The starting design is an antibody Fv directed at a DUF3862 domain-containing protein from Aeromonas. Its structure, those of its mutants and all binding effects come from computation, with nothing measured.

Target: MKQIMIGALVALLLTGCSKLNRDNYDKLKMGMTYAQASEILGKAERCDDALGTTSCVWGGEGKNIKIRFIADKATFFSSEGIN

Starting design: VH: QVQLQESGPGLVKPSETLSLTCTVSGGSISTSGYLWGWIRQPPGKGLEWIGSISSSGTTYYNPSLKSRVTISVDTSKNQFSLKMNSMTAADTAVYYCARTSFTPPSSFDDPVTPYFDYWGQGTLVTVSS VL: QSALTQPPSVSGAPGQRVAISCTGSSADSGGFHVVHWYQQLPRTAPKLLIYGNDKRASGVPDRFSGSQSGTSASLVITGLQPEDEADYFCQSVDFIRKTLVFGTGTKVTVL

Co-folded model of the target and the binder:
Amino acid sequence: MKQIMIGALVALLLTGCSKLNRDNYDKLKMGMTYAQASEILGKAERCDDALGTTSCVWGGEGKNIKIRFIADKATFFSSEGIN
Amino acid sequence: QVQLQESGPGLVKPSETLSLTCTVSGGSISTSGYLWGWIRQPPGKGLEWIGSISSSGTTYYNPSLKSRVTISVDTSKNQFSLKMNSMTAADTAVYYCARTSFTPPSSFDDPVTPYFDYWGQGTLVTVSS
Amino acid sequence: QSALTQPPSVSGAPGQRVAISCTGSSADSGGFHVVHWYQQLPRTAPKLLIYGNDKRASGVPDRFSGSQSGTSASLVITGLQPEDEADYFCQSVDFIRKTLVFGTGTKVTVL
Repeated sequence: MKQIMIGALVALLLTGCSKLNRDNYDKLKMGMTYAQASEILGKAERCDDALGTTSCVWGGEGKNIKIRFIADKATFFSSEGIN
Repeated sequence: QVQLQESGPGLVKPSETLSLTCTVSGGSISTSGYLWGWIRQPPGKGLEWIGSISSSGTTYYNPSLKSRVTISVDTSKNQFSLKMNSMTAADTAVYYCARTSFTPPSSFDDPVTPYFDYWGQGTLVTVSS
Repeated sequence: QSALTQPPSVSGAPGQRVAISCTGSSADSGGFHVVHWYQQLPRTAPKLLIYGNDKRASGVPDRFSGSQSGTSASLVITGLQPEDEADYFCQSVDFIRKTLVFGTGTKVTVL
């Protein structure tokens, strides 16, 4: 039990997920640029651009933070598995 | 209320470059959450999106026109501009500038679709020898 | 065909109901998720009428309504009035081809 949880935390750290927590999520604000969000969460695992929107994901399946930027400004936030 | 006005020549020779400017008034081009777009309409025909630009200079182009279109922005003049190279008779159209807004998503995966909430009056550009 | 298909014209008497369809291809539905509608009066610029499928732009009377289902959207005008005589265009997005697509346009005639 303890070793499985430690293994999951190490995997999240190796993928950049150590910053995926409630305190950091609560720092995210409407209108932030990607650069400002990256100061809090680090580099996104992936971003996809389409027609004036950019959708970025931090983390992976089961534990993630997602931000959608419209015209370069954060407009939508979601999270999964964040306490 | 935001208003948009196109300016530029109404006549362009074949193979020459079209240059148009859109002046924004009643609001700032730097207001967050909008793009600034160009759309054209050949006489008696439908609408074709040309491209859009953010106030930070990020551009989005119709793939069918991208090779000959450049859109730029000058926030200090509250203006954005269109250049289109290698004009032909098929490019004769009314050219509109417009502000681009977006539907708010209800979830991260919902499509966010741009629409044009304010339009300029349009300017006719004729391509003729 | 990559454009959104609309009937070329519809007509109705004053007070009647008219509906305008806007149809995308099911094989090419990447550009048919959320539909917007524009009204273009003769020799004027288009004006936003409906956005987000069913939301009226500011100042648009409630006799204009929109809906969307599958690869089809509809603009309905109830209580048709002479000033509603115009061209109407739907518009959506093709996320696969990364472009905006407009409908072919519908002329509404008030008899």

Heavy-chain and light-chain residues carry the prefixes H: and L:, and target residues carry none. Numbering is sequential along each chain.

CDR-H3 lies across the target's strands. H:Phe108 covers Ser55, Lys66, Ile67, Arg68 and Phe76, flanked by H:Phe102, H:Pro105 and H:Val112. At the target's loops, H:Trp49, H:Tyr60 and L:Val93 surround Leu51, H:Leu35 meets Ala71, and H:Ser54 and H:Ser56 hydrogen-bond to Asp72. Each mutant is made from, and compared with, the best design so far.

## Mutant 1

H:Y60H, H:D110V and L:T99N alter a ring against Leu51 and Gly52, a residue whose backbone bonds to Arg68, and a marginal neighbor of Leu51. Following these mutations, predicted binding is essentially unaltered, and they are dropped. All three positions keep their contacts, a backbone bond needing no particular side chain. Elsewhere, H:Thr58 gains a bond to Asp72 and L:Val93 leaves Leu51.

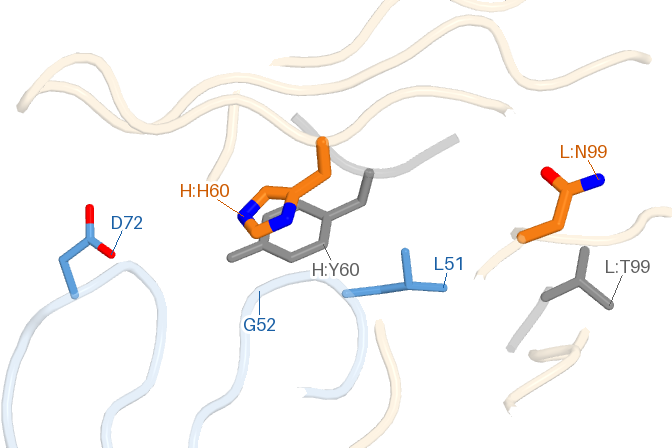
H:Y60H and L:T99N near Leu51, Gly52 and Asp72, with old side chains gray, new ones orange and target residues blue. Throughout, dashed lines are the polar contacts of just the one model drawn; the discussion ignores those that don't recur across predictions.

## Mutant 2

H:L35Y, H:F108D and H:V112T replace the leucine on Ala71, the broadly packed phenylalanine, and the valine on Thr53, Arg68 and Ile70. Predicted affinity declines. H:Tyr35 adds Gly52 and H:Thr112 bonds to Arg68, but H:Asp108 packs only against Phe76, and H:Ser54 releases Asp72. Losing the large ring is a plausible cause, though it is not isolated.

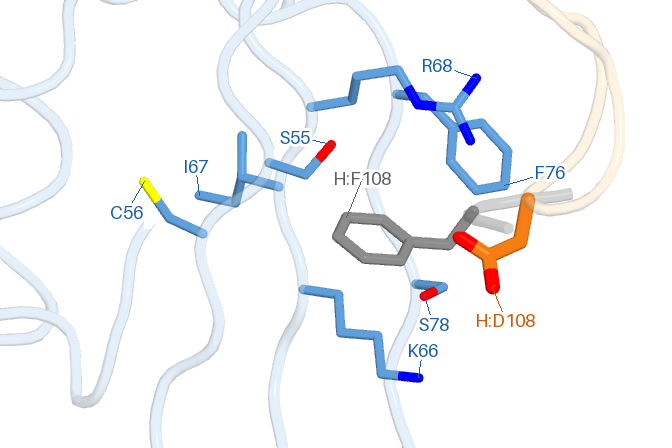
H:F108D beside Ser55, Lys66, Ile67, Arg68 and Phe76.

## Mutant 3

H:V112I changes the same valine, while L:V93L and L:L100Q change residues on and beside Leu51. Modelled binding stays about where it was, so none is kept. H:Ile112 reaches Phe76, and both light-chain replacements lie against Leu51, without evident benefit.

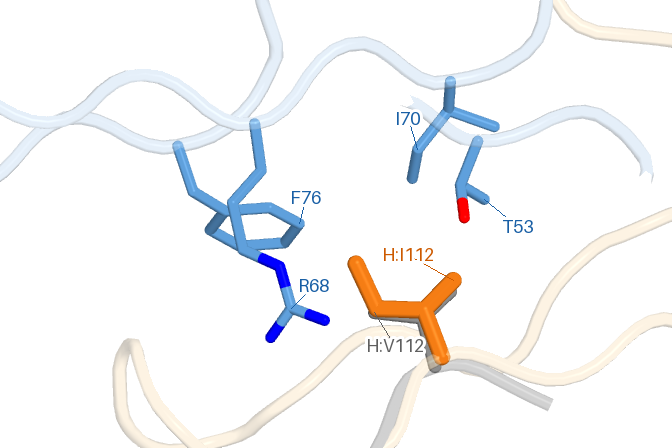
H:V112I with Thr53, Arg68, Ile70 and Phe76.

## Mutant 4

H:G33P replaces a glycine grazing Ile70 and Ala71, H:F108W enlarges the ring on the strands, and L:T99D alters the edge near Leu51. The computed effect is favorable, and this becomes the best design so far. H:Pro33 packs against Ile70 and Thr75, H:Trp108 keeps the phenylalanine's partners, and L:Lys98 now meets Leu51 and bonds to the Asp49 backbone. A stiffer CDR-H1 and a broader ring may both contribute.

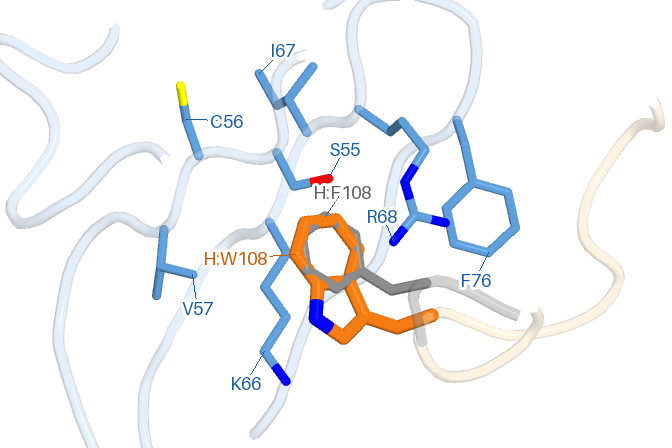
H:F108W against Ser55, Lys66, Ile67, Arg68 and Phe76.

## Mutant 5

H:S107V and L:D99A change peripheral residues, the first near Arg68 and Phe76, the second near Leu51. Following them, predicted binding is much the same, and neither is retained. Both remain marginal, and L:Lys98 loses its Leu51 packing at no apparent cost.

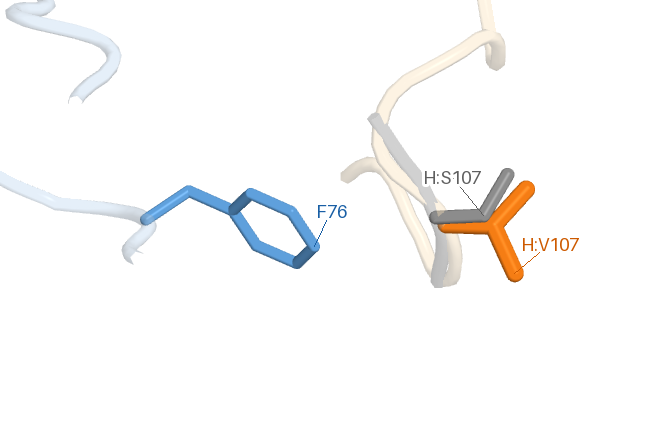
H:S107V near Phe76.

## Mutant 6

H:Y60F removes the hydroxyl from the ring on Leu51 and Gly52. Predicted affinity falls below that of the best design so far. The ring keeps both partners, and L:Lys98 leaves Leu51, as it did harmlessly in mutant 5. The contacts therefore do not explain the decline. Since histidine was tolerated in mutant 1, a polar group may matter here.

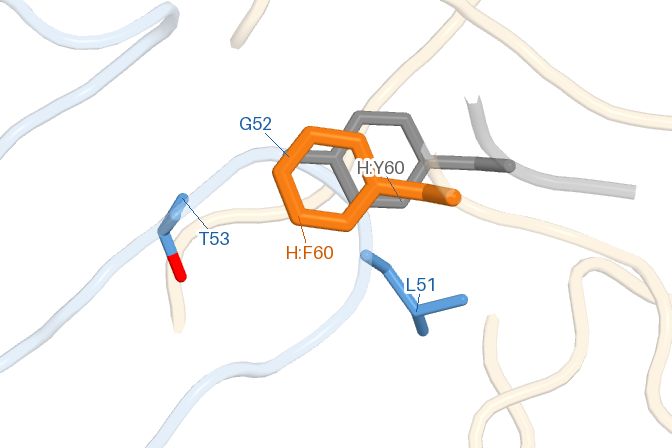
H:Y60F beside Leu51, Gly52 and Thr53.

## Mutant 7

H:Y60F returns with H:W108Y, on the strands, and H:D110Y, at a residue now only skirting Arg68. Modelled binding gets worse. H:Tyr108 preserves the tryptophan's contacts, and H:Tyr110 makes a backbone bond to Arg68. H:Y60F alone was unfavorable, so neither new tyrosine can be blamed.

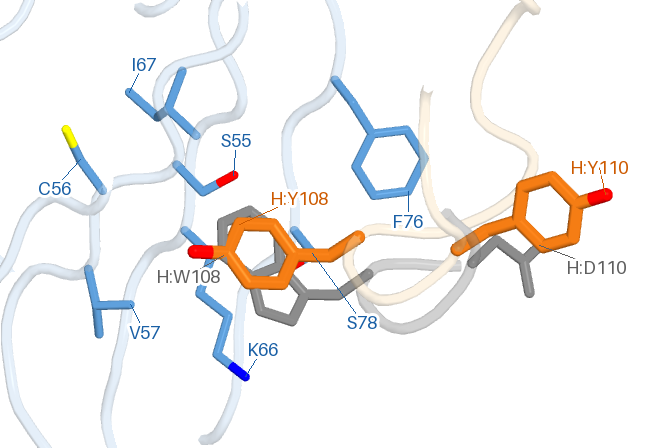
H:W108Y and H:D110Y with Ser55, Lys66, Ile67 and Phe76.

## Mutant 8

H:D110E lengthens the acidic residue at the fringe of Arg68. The computed effect is negligible, and the aspartate stays. The glutamate bonds to Arg68 through its backbone and forms no salt bridge, suggesting that this side chain contributes little.

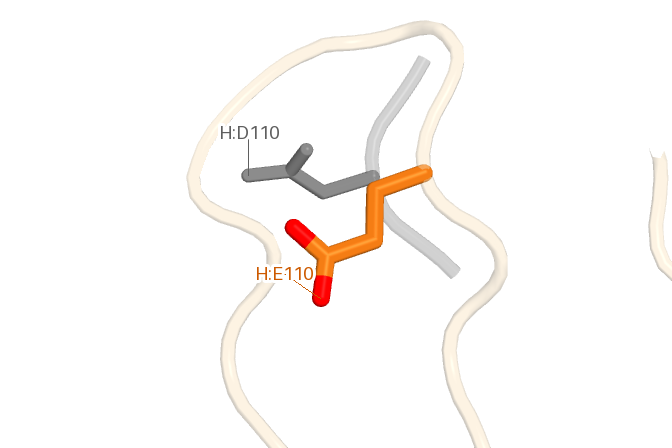
Close-up of H:D110E, with no target residue near enough to draw.

## Mutant 9

H:S54A removes a hydroxyl bonded to Asp72, H:W108F restores the original ring on the strands, and L:V93F enlarges a neighbor of Leu51. Following these mutations, predicted binding is reduced. H:Phe108 adds Val57 and L:Phe93 adds Ala50, but alanine cannot bond to Asp72. That loss, or the smaller ring at H:108, may outweigh the extra packing.

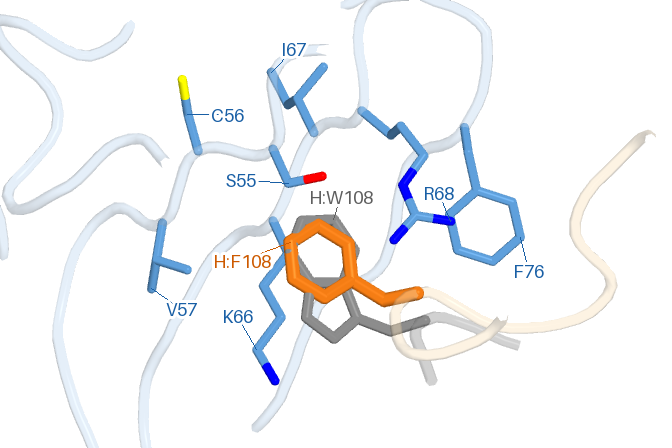
H:W108F against Ser55, Val57, Lys66, Ile67, Arg68 and Phe76.

## Mutant 10

H:T58S and L:D99P alter residues in slight contact with Asp72 and Leu51, respectively. Predicted affinity shows no real departure, and both are set aside. H:Ser58 bonds to Asp72, while L:Pro99 has no stable contact. Another hydroxyl may add little to a carboxylate already served by two.

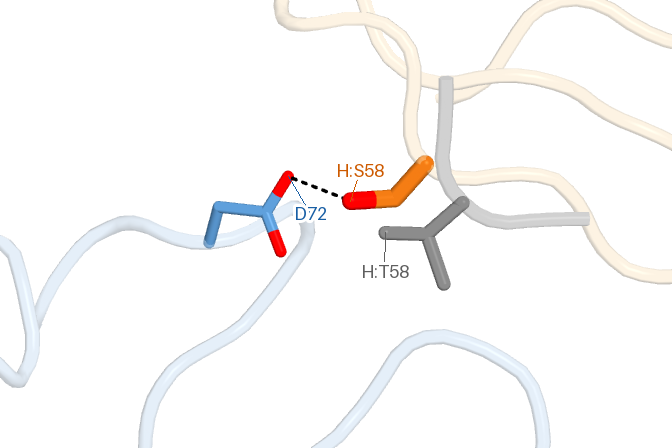
H:T58S beside Asp72.

## Mutant 11

H:S32I, H:L35D and H:S54R replace a serine brushing Lys73, the leucine on Ala71, and a serine bonded to Asp72. Modelled binding worsens. H:Ile32 packs against Lys73, and H:Arg54 forms a salt bridge with Asp72 and bonds to the Gly52 backbone. However, H:Ser56 loses Asp72 and H:Asp35 scarcely reaches Ala71. The arginine may disturb the serine bonding, and the aspartate probably suits its nonpolar neighbor poorly.

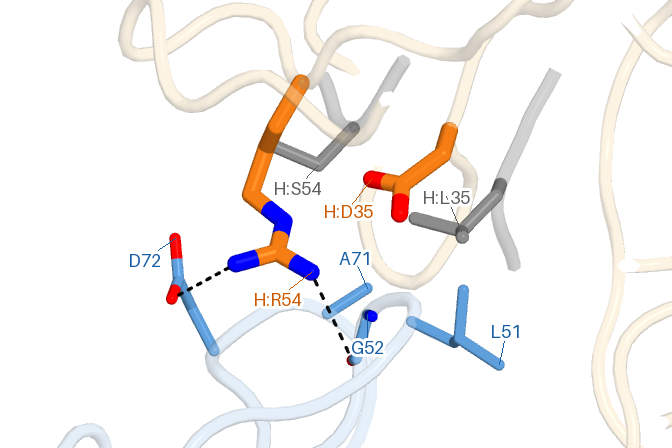
H:S54R and H:L35D with Leu51, Gly52, Ala71 and Asp72.

## Mutant 12

H:S32G, H:P33N and H:F102L change the serine near Lys73, the proline on Ile70 and Thr75, and the ring on Gly52, Thr53 and Ile70. The computed effect is unfavorable. H:Gly32 makes a backbone bond to Lys73, H:Asn33 trades both its partners for Lys73, and H:Leu102 loses Thr53. Thinner nonpolar cover around Ile70 is a likely reason.

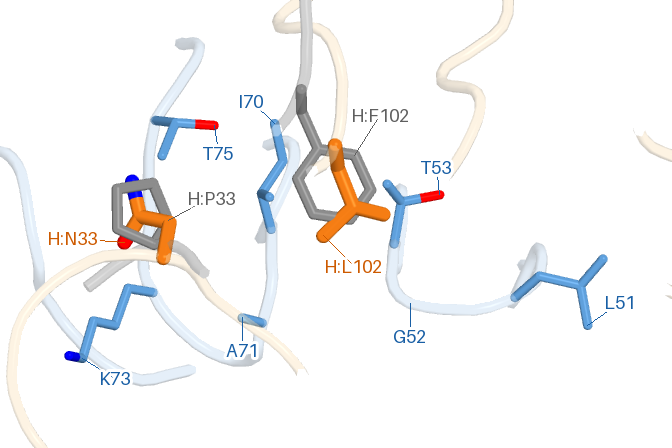
H:F102L and H:P33N near Gly52, Thr53, Ile70, Lys73 and Thr75.

## Mutant 13

H:S32G alone removes the side chain bordering Lys73. Following it, predicted binding is enhanced, giving a new best design so far. The contact stays marginal and does not explain the gain; glycine may let CDR-H1 adopt a less strained shape. The decline in mutant 12 thus points to its other two mutations.

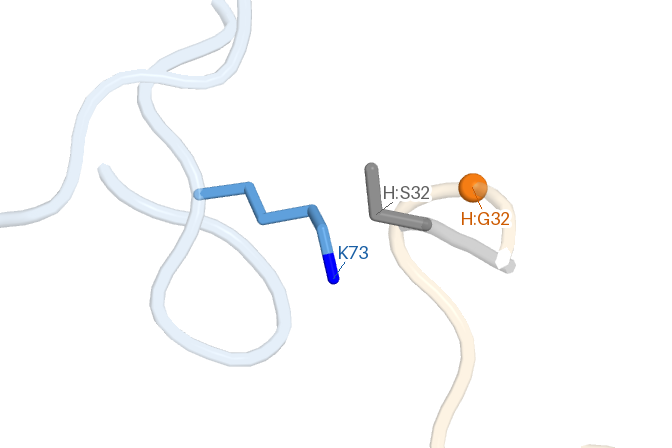
H:S32G near Lys73.

## Mutant 14

H:G32N, H:Y34H and H:P114A alter residues lightly touching Lys73, Ala71 and Leu51, respectively. Predicted affinity declines. H:His34 stays near Ala71, while the other two lose stable contact. So little packing changes that loop shape, which glycine and proline strongly influence, may be responsible.

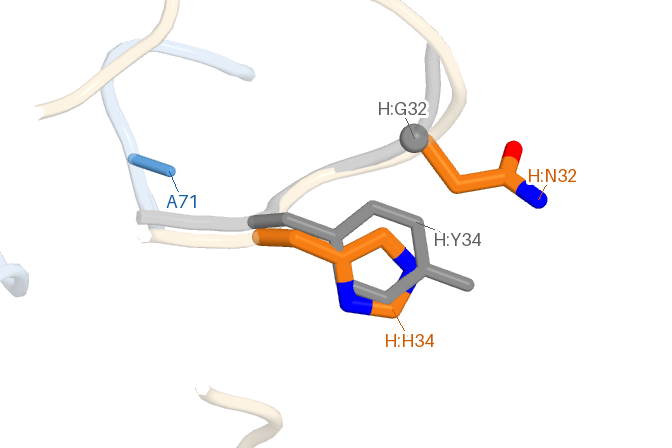
H:G32N and H:Y34H, with Ala71.

## Mutant 15

H:P105I replaces the proline on Phe76, and H:F116V a residue without lasting target contact. Modelled binding gets better, and both are carried forward. H:Ile105 packs against Arg68 as well as Phe76, while H:Val116 remains off the interface. The branched side chain plausibly fits the arginine's aliphatic stem, although an indirect effect of H:F116V cannot be excluded.

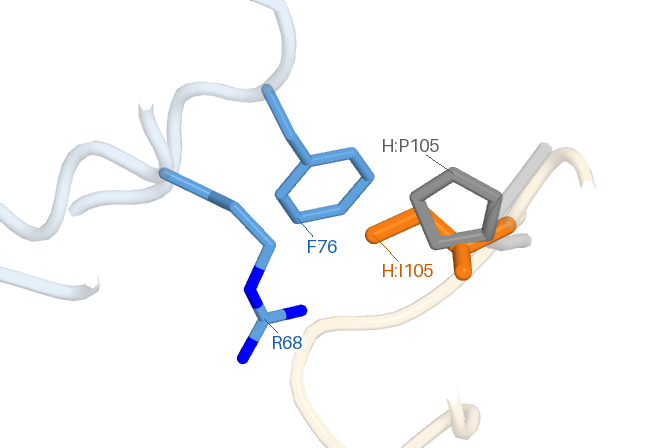
H:P105I against Arg68 and Phe76.

## Mutant 16

H:Y60F is applied to the updated design, where the tyrosine packs only against Gly52. The computed effect is unfavorable. The phenylalanine adds Leu51, and L:Lys98 bonds to the Asp49 backbone. A decline despite added contacts again suggests a role for the hydroxyl, though none is visible at the interface.

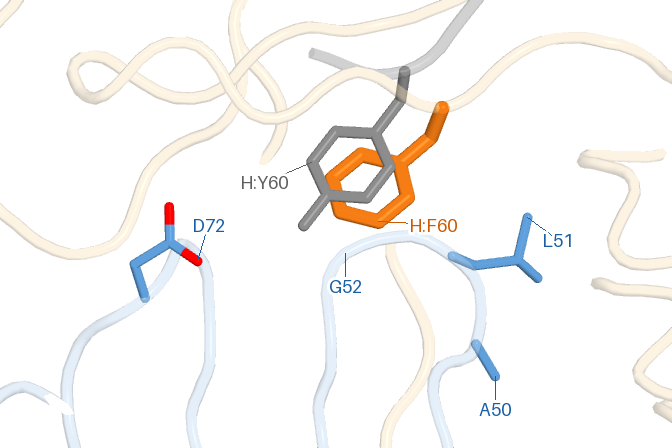
H:Y60F with Ala50, Leu51, Gly52 and Asp72.

## Mutant 17

H:T31A trims a CDR-H1 residue with no persistent target contact. Following it, predicted binding is practically unchanged, and the threonine is kept. The alanine only grazes Lys73, consistent with a peripheral position.

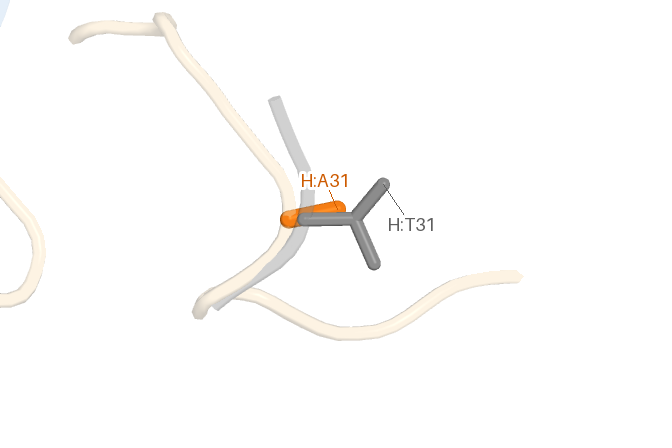
Close-up of H:T31A, with no target residue within drawing range.

## Mutant 18

H:L35E and H:P114S replace the leucine on Ala71 and the proline bordering Leu51. Predicted affinity drops sharply. H:Glu35 still packs against Ala71, H:Ser114 loses contact, and H:Ser30 loses its backbone bond to Lys73, while H:Asp110 gains one to Arg68. Burying a charge near acidic Asp72 may be costly, as may loosening CDR-H3.

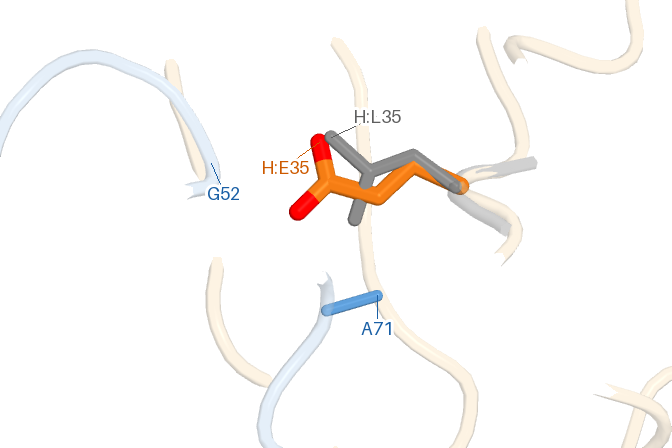
H:L35E beside Gly52 and Ala71.

## The final design

The best design overall is mutant 15, carrying H:S32G, H:G33P, H:P105I, H:F108W, H:F116V and L:T99D. It is predicted to bind far better than the starting design, with a confidently modelled interface.

Final design: VH: QVQLQESGPGLVKPSETLSLTCTVSGGSISTGPYLWGWIRQPPGKGLEWIGSISSSGTTYYNPSLKSRVTISVDTSKNQFSLKMNSMTAADTAVYYCARTSFTPISSWDDPVTPYVDYWGQGTLVTVSS VL: QSALTQPPSVSGAPGQRVAISCTGSSADSGGFHVVHWYQQLPRTAPKLLIYGNDKRASGVPDRFSGSQSGTSASLVITGLQPEDEADYFCQSVDFIRKDLVFGTGTKVTVL

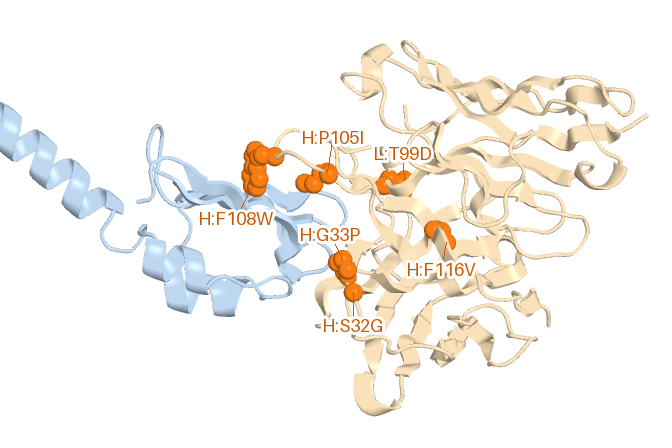
The final complex, with the target pale blue, the binder pale orange and side chains differing from the start as orange spheres.

## What the target wants

The predictions favor broad nonpolar cover of the strands. This comes from a large aromatic at H:108, tryptophan in the best design, with its backbone bonded to Arg68, and from isoleucine at H:105 against Arg68 and Phe76. H:Pro33, H:Phe102 and H:Val112 enclose Ile70.

At the loops, they favor small hydroxyl residues at H:54, H:56 and H:58 around Asp72, leucine at H:35 on Ala71, and tyrosine at H:60 on Gly52, with H:Trp49 against Leu51. Glycine is preferred at H:32, near Lys73.

The clearest mutation to avoid is H:Y60F. Acidic residues at H:35 or H:108, and replacements of H:Ser54, H:Pro33, H:Phe102 or H:Pro114, also accompany weaker predicted binding, although only in combination with other mutations. H:31, H:107, H:110 and L:99 appear tolerant, and extra contacts alone do not reliably improve the prediction.